Scientist: The target is the CI repressor: MAATPYHDWYLAEWLETLRLKQADLARLTDWDKRKVSHLVSGKQPYRRDEVNEAAFALNIQPFELLMPPERAMALRQLYASSLTIAAETQSPYVAEPPADPISTIRKSA

The starting antibody Fv is: VH: EVQLVESGGSVVQPGRALRLSCAASGITLSGYVMYWVRQAPGKGLEWLGYINYDGSYIYYADSVKGRFTISRDNSKNTLYLQMNSLRIEDTAVYYCAKDKGGFIGFRFEMDVWGQGTTVTVSS VL: QSVLTQPRSVSGSPGQSVTISCTGTSSDDGDLFFVSWYQQHPGKAPKFMIYDGSKRPSGVPDRFSGSKSGNTASLIISGLQAEDEADYYCSSVLRKHTLVFGGGTQLTVL

How does it sit?

Colleague: The heavy chain's third loop lies against target L18, L28, M73 and R76, its second loop covers F56 through Q61, and the light chain reaches L20, D24 and R27. H: and L: mark heavy and light residues, numbered sequentially along each chain; unprefixed residues are the target's. Every structure and change in binding here is computed, with no measurement to confirm it.

Scientist: One variant has Y to R at position H:53, Y to W at H:57, F to M at H:103 and F to V at L:34. The originals touch, respectively, R76; N59 and I60; R76, Q77 and A80; and L20. Does this weaken the interaction?

Colleague: Yes, the predicted interaction weakens greatly, and no reliable pose emerges. Arginine facing R76 could be repelled, but four contacting aromatics change together.

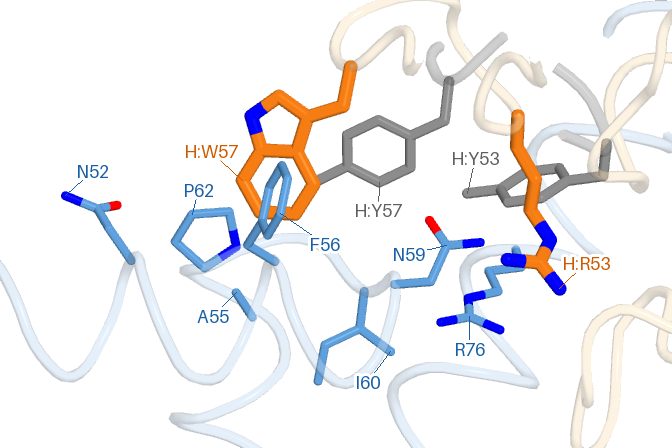
Y to W at H:57 and Y to R at H:53 near N59, I60 and R76, with old side chains gray, new ones orange and target residues blue. Dashes in these pictures mark polar contacts in a single prediction; the text follows the consensus of the predictions, so the two can differ.

Scientist: Take Y to N at H:50, I to Q at H:104, Y to E at L:51 and K to N at L:96. H:Y50 hydrogen-bonds to N59, H:I104 touches L18 and M73, L:Y51 nothing steadily, and L:K96 touches L28. Is binding unchanged?

Colleague: No, predicted binding goes down. Both asparagines lose contact, L:E51 grazes R19, and H:Q104 keeps only M73. L:R95 gains a salt bridge to D30, but a polar amide probably suits the greasy L18 patch poorly.

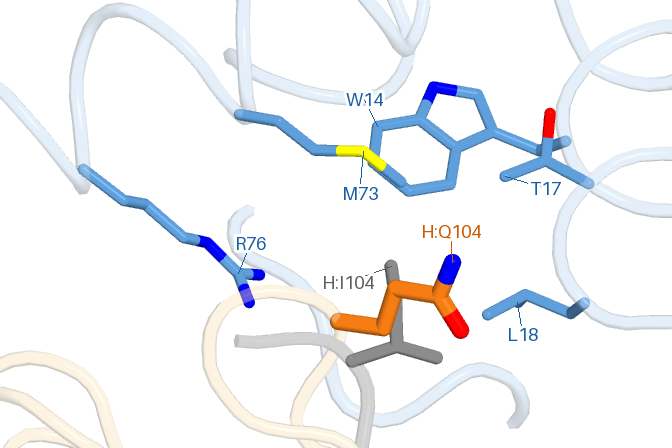
I to Q at H:104 near L18 and M73.

Scientist: Should I expect a boost from Y to F at H:53, Y to R at H:57, I to L at H:104 and F to V at H:106? Alongside the contacts already described, H:F106 covers L28 and A57 through N59.

Colleague: No, expect about the same binding. H:F53 keeps R76, H:R57 hydrogen-bonds to the A55 and I60 backbones, and H:L104 adds T17 and a backbone bond to R76. H:V106 retains only N59, so gains and losses may cancel.

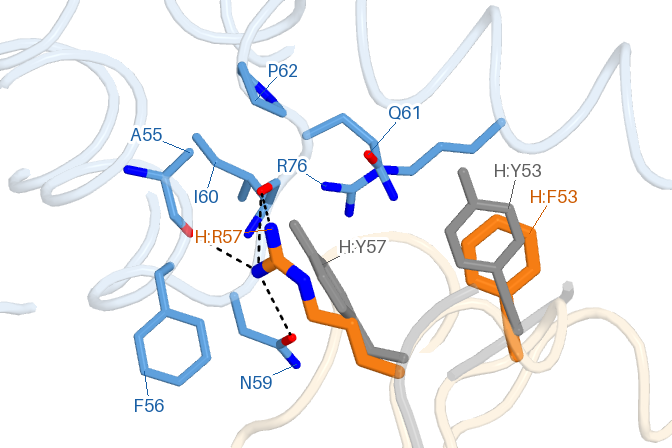
Y to R at H:57 and Y to F at H:53 near A55, I60 and R76.

Scientist: Would Y to R at H:57 and F to V at H:106 bind differently from the incumbent if joined by G to S at H:105 and V to I at L:93, both lacking steady contacts?

Colleague: Yes, far more weakly by prediction, with no trustworthy pose. The first two were tolerated in the previous combination, so their company seems to matter.

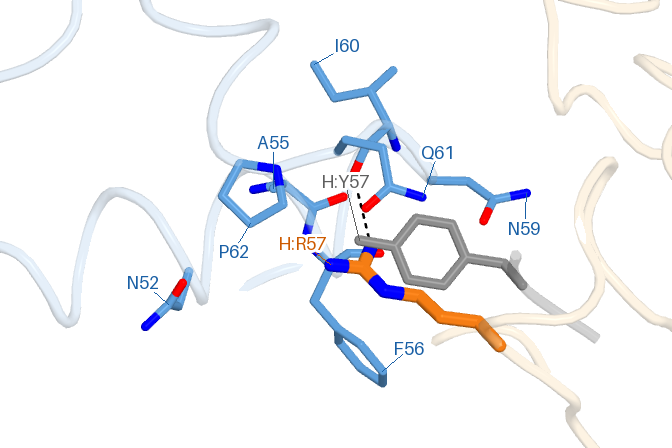
Y to R at H:57 near F56, N59 and I60.

Scientist: Consider S to N at H:56, F to E at H:103 and D to P at L:52. H:S56 hydrogen-bonds to Q61, H:F103 lies along R76, Q77 and A80, and L:D52 brushes R19. Do these weaken the interaction?

Colleague: Yes, sharply in the prediction, leaving the placement uncertain. Glutamate may not replace a ring's packing even beside an arginine, and proline could distort the light-chain loop.

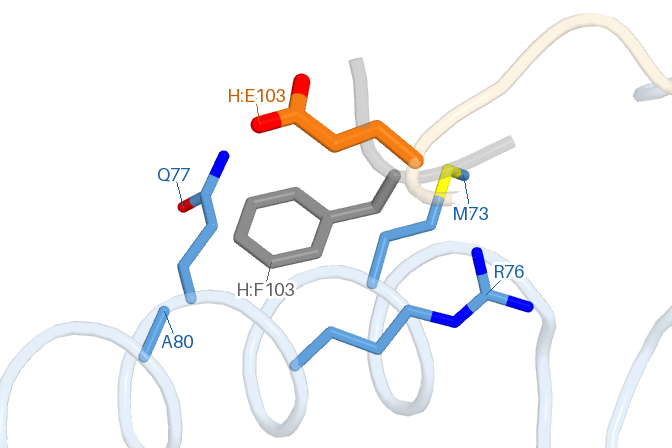
F to E at H:103 near R76, Q77 and A80.

Scientist: Do G to R at H:31, Y to W at H:53 and Y to R at H:57 leave binding unchanged? The glycine has no steady partner; the tyrosines meet R76 and the N59–I60 loop.

Colleague: No, predicted binding goes up, and this becomes the incumbent. H:R31 hydrogen-bonds to Q77, H:W53 spans R76 and Y79, and H:R57 bonds to the A55 and I60 backbones. H:N52 gains a bond to N59, while H:R107 stops pressing on like-charged R19. Longer hydrogen-bond donors and a broader ring plausibly share the credit.

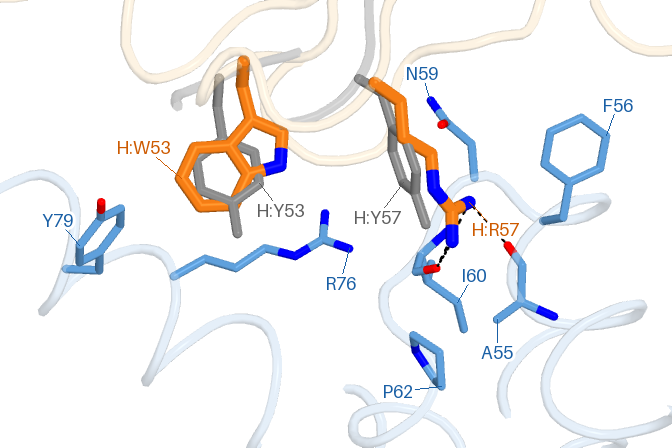
Y to R at H:57 and Y to W at H:53 near A55, I60, R76 and Y79.

Scientist: Should I expect a boost from G to S at H:105, F to Y at H:108 and D to G at L:29? None touches the target steadily.

Colleague: No, expect a steep decline, with no dependable pose. The contacts don't explain it; altered loop shape is one possibility.

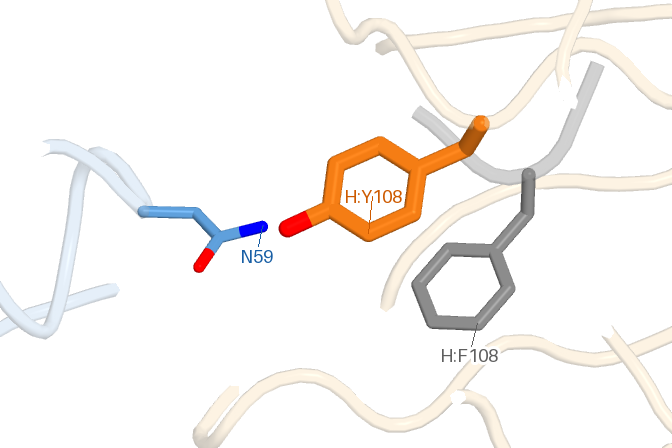
F to Y at H:108 near N59.

Scientist: Would N to K at H:52, R to S at H:57, F to W at H:103 and F to D at L:33 bind differently? The first two hydrogen-bond to the A55–I60 stretch, H:F103 rests against R76, and L:F33 covers D24, R27 and L28.

Colleague: Yes, much more weakly in the model, which settles on no convincing pose. Several anchors change at once, so none can be singled out.

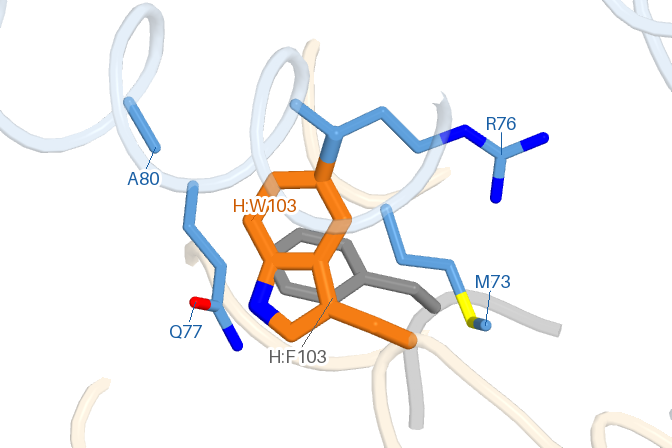
F to W at H:103 near R76, Q77 and A80.

Scientist: Take V to S at H:33, Y to K at H:50, F to L at H:103 and F to W at L:34. H:V33 has no steady contact, H:Y50 now just brushes N59, and the phenylalanines meet the R76 helix and L20. Does the interaction weaken?

Colleague: Yes, it is predicted to weaken. H:S33 and H:K50 add nothing, H:L103 trades A80 for M73, and L:W34 adds L28. H:R57 loses its A55 bond. These mixed changes offer no clear cause.

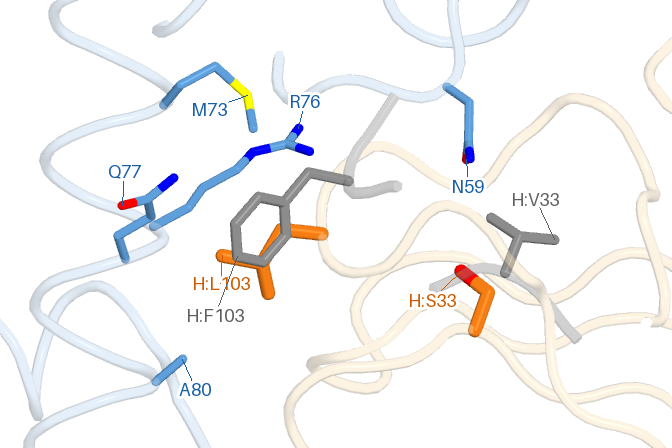
F to L at H:103 and V to S at H:33 near N59, M73 and R76.

Scientist: Do V to G at H:33, I to L at H:104, G to S at H:105 and F to V at H:106 leave binding unchanged? H:I104 touches L18 and M73, H:F106 now covers L18, L20, L58 and N59, and the others lack steady partners.

Colleague: No, predicted binding rises, making this the incumbent. H:L104 reaches W14 as well, H:S105 bonds to N59 through its backbone, and H:V106 keeps L20. H:Y50 bonds to N59 in place of H:N52, and H:F103 adds M73. H:G33 still makes no steady contact, but may make room for the loop to settle. That could explain why serine at H:105 fared badly in earlier combinations, though no variant isolates it.

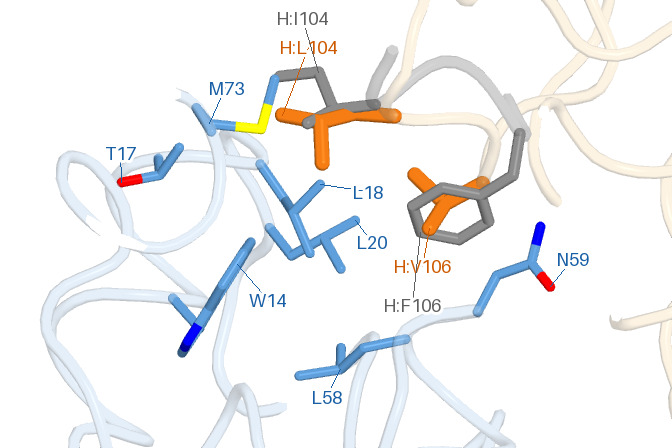
F to V at H:106 and I to L at H:104 near W14, L18, L20 and M73.

Scientist: Should I expect a boost from R to N at H:31, F to D at L:33, K to M at L:55 and R to H at L:95? These currently bond to Q77, cover D24, R27 and L28, sit near R19, and salt-bridge D30, respectively.

Colleague: No, expect a decline. H:N31 and L:H95 make only glancing contacts, and L:M55 none. L:D33 pairs with R27 but abandons L28 and sits near like-charged D24. The lost bonds and packing probably outweigh the new salt bridge.

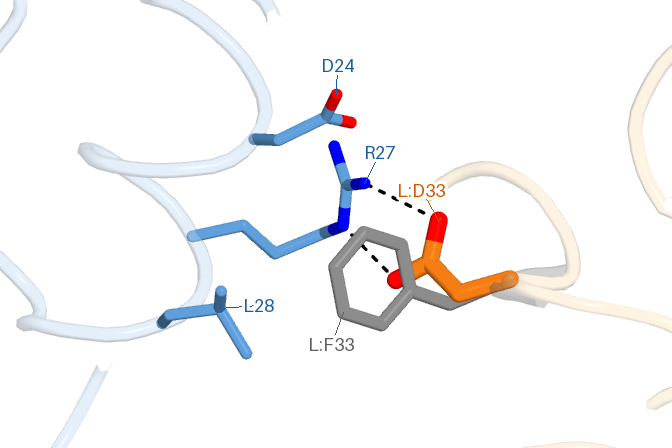
F to D at L:33 near D24, R27 and L28.

Scientist: Would D to E at H:54, S to N at H:105, V to D at H:106 and K to W at L:96 bind differently? H:D54 has no steady partner, H:S105 bonds to N59, H:V106 touches L20, and L:K96 skims F56.

Colleague: Yes, far more weakly by prediction, and the pose moves. H:N105 meets L18 and L:W96 lies on F56, but H:D106 leaves L20 and H:L104 leaves L18. A carboxylate is probably unwelcome among these leucines.

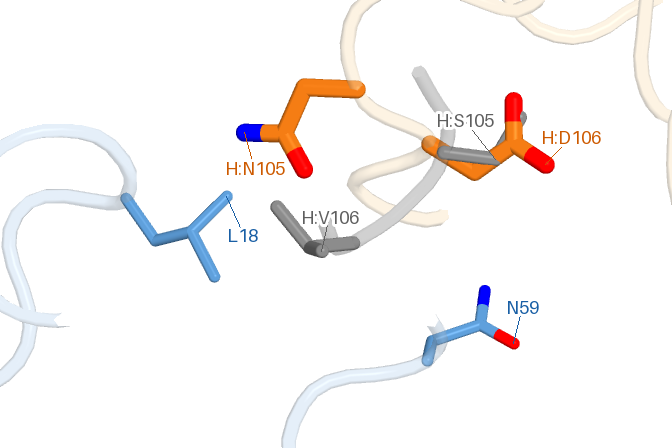
V to D at H:106 and S to N at H:105, superposed near L18 and N59.

Scientist: Consider D to G at L:29, F to L at L:33, P to A at L:57 and R to K at L:95. L:D29 grazes R27, L:F33 covers D24, R27 and L28, L:P57 has no steady contact, and L:R95 pairs with D30. Do they weaken the interaction?

Colleague: No, the predicted interaction is essentially unaffected, and the incumbent stays. L:G29 and L:A57 lack contacts, L:L33 holds L28, and L:K95 keeps the salt bridge. Preserving hydrophobicity and charge seems sufficient here.

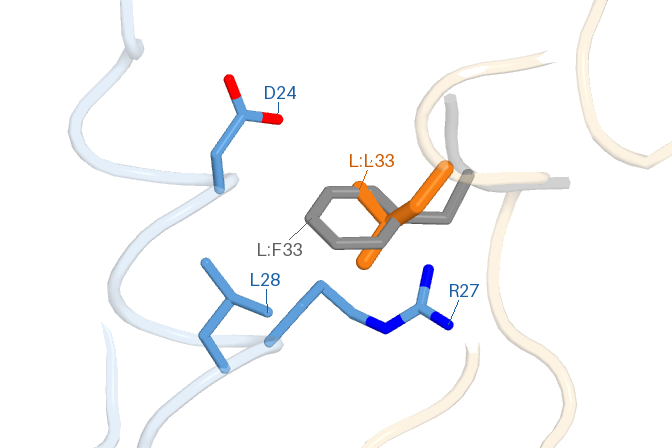
F to L at L:33 near D24, R27 and L28.

Scientist: Do R to G at H:31, R to L at H:57, L to F at H:104 and S to T at H:105 leave binding unchanged? The arginines bond to Q77 and I60, the leucine touches W14, L18 and M73, and the serine bonds to N59.

Colleague: No, predicted binding falls a long way, without a credible pose. Both arginines' hydrogen-bond donors disappear, and the bulkier loop residues may crowd the site.

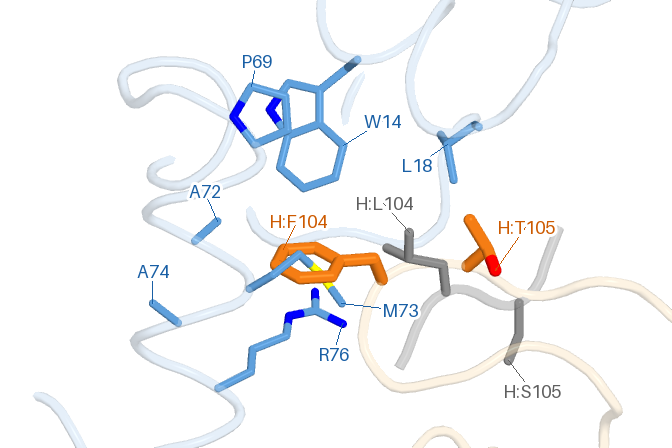
L to F at H:104 and S to T at H:105, superposed near W14, L18 and M73.

Scientist: Should I expect a boost from G to A at H:33, W to F at H:53, L to I at H:104 and S to P at H:105? H:G33 has no steady partner, H:W53 spans R76 and Y79, and the other two meet the W14 patch and N59.

Colleague: No, expect a large decline and a displaced pose. H:F53 loses Y79, and H:I104 keeps only M73. H:P105 contacts W14, L18 and I60 but loses the N59 bond. Proline lacks a backbone NH and restricts the loop, which may contribute.

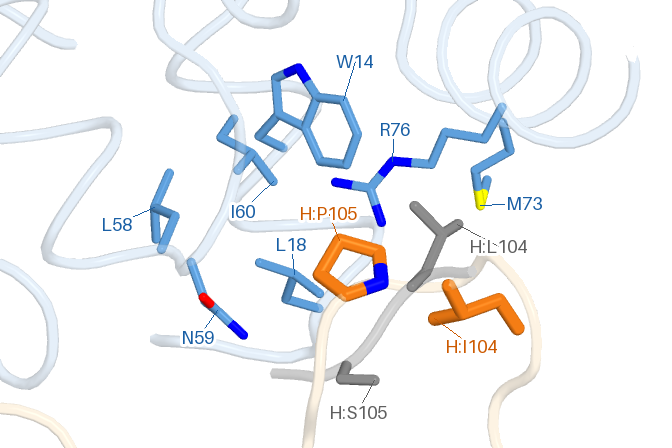
S to P at H:105 and L to I at H:104, superposed near W14, L18, N59 and M73.

Scientist: Would S to F at H:56, F to Y at H:103, L to V at H:104 and L to W at L:32 bind differently? H:S56 bonds to Q61, H:F103 touches M73, R76, Q77 and A80, H:L104 meets W14, L18 and M73, and L:L32 brushes R27.

Colleague: Yes, more weakly in the prediction. H:F56 swaps Q61 for P98 and A99, and L:W32 finds no partner. H:Y103 loses M73 and A80, while H:V104 loses W14 and M73, suggesting a less complete hydrophobic fit.

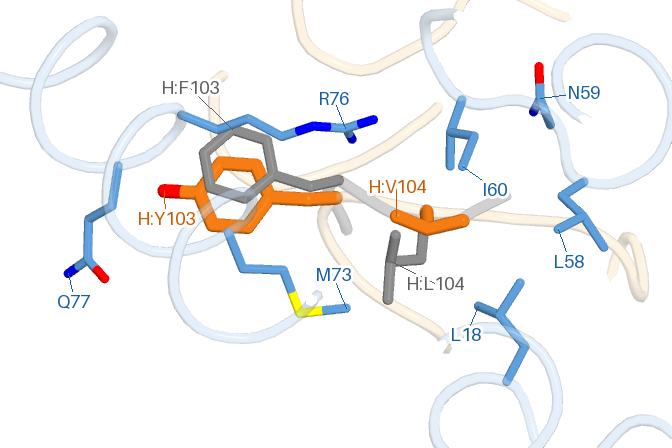
L to V at H:104 and F to Y at H:103 near L18, M73 and R76.

Scientist: Which design comes out best?

Colleague: The incumbent, predicted to bind far better than the start, with a confidently modelled interface. It carries H:R31, H:G33, H:W53, H:R57, H:L104, H:S105 and H:V106.

Its sequence is: VH: EVQLVESGGSVVQPGRALRLSCAASGITLSRYGMYWVRQAPGKGLEWLGYINWDGSRIYYADSVKGRFTISRDNSKNTLYLQMNSLRIEDTAVYYCAKDKGGFLSVRFEMDVWGQGTTVTVSS VL: QSVLTQPRSVSGSPGQSVTISCTGTSSDDGDLFFVSWYQQHPGKAPKFMIYDGSKRPSGVPDRFSGSKSGNTASLIISGLQAEDEADYYCSSVLRKHTLVFGGGTQLTVL

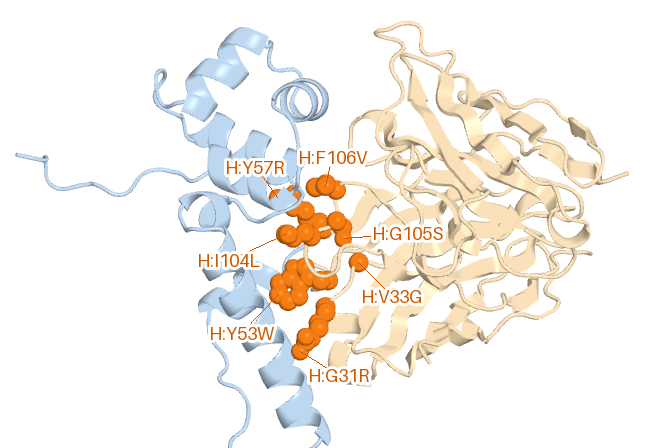
The final complex, with target pale blue, binder pale orange and side chains that differ from the start as orange spheres.

Scientist: What does this target want from a binder?

Colleague: The predictions favor a hydrophobic heavy-chain core: phenylalanine at H:103 along the R76 helix, leucine at H:104 against W14, L18 and M73, and tryptophan at H:53 over R76 and Y79. Valine at H:106 and serine at H:105 do best together with glycine at H:33. Around that core, they favor hydrogen bonds from H:R31 to Q77, H:R57 to the I60 backbone, H:S56 to Q61, and H:Y50 and H:S105 to N59. The light chain appears to need a hydrophobic side chain at L:33 for L28 and a positive one at L:95 for D30.

The predictions disfavor acids at H:103, H:106 and L:33, glutamine at H:104 and proline at H:105. Each preference comes from combined mutations, so it may depend on its neighbors.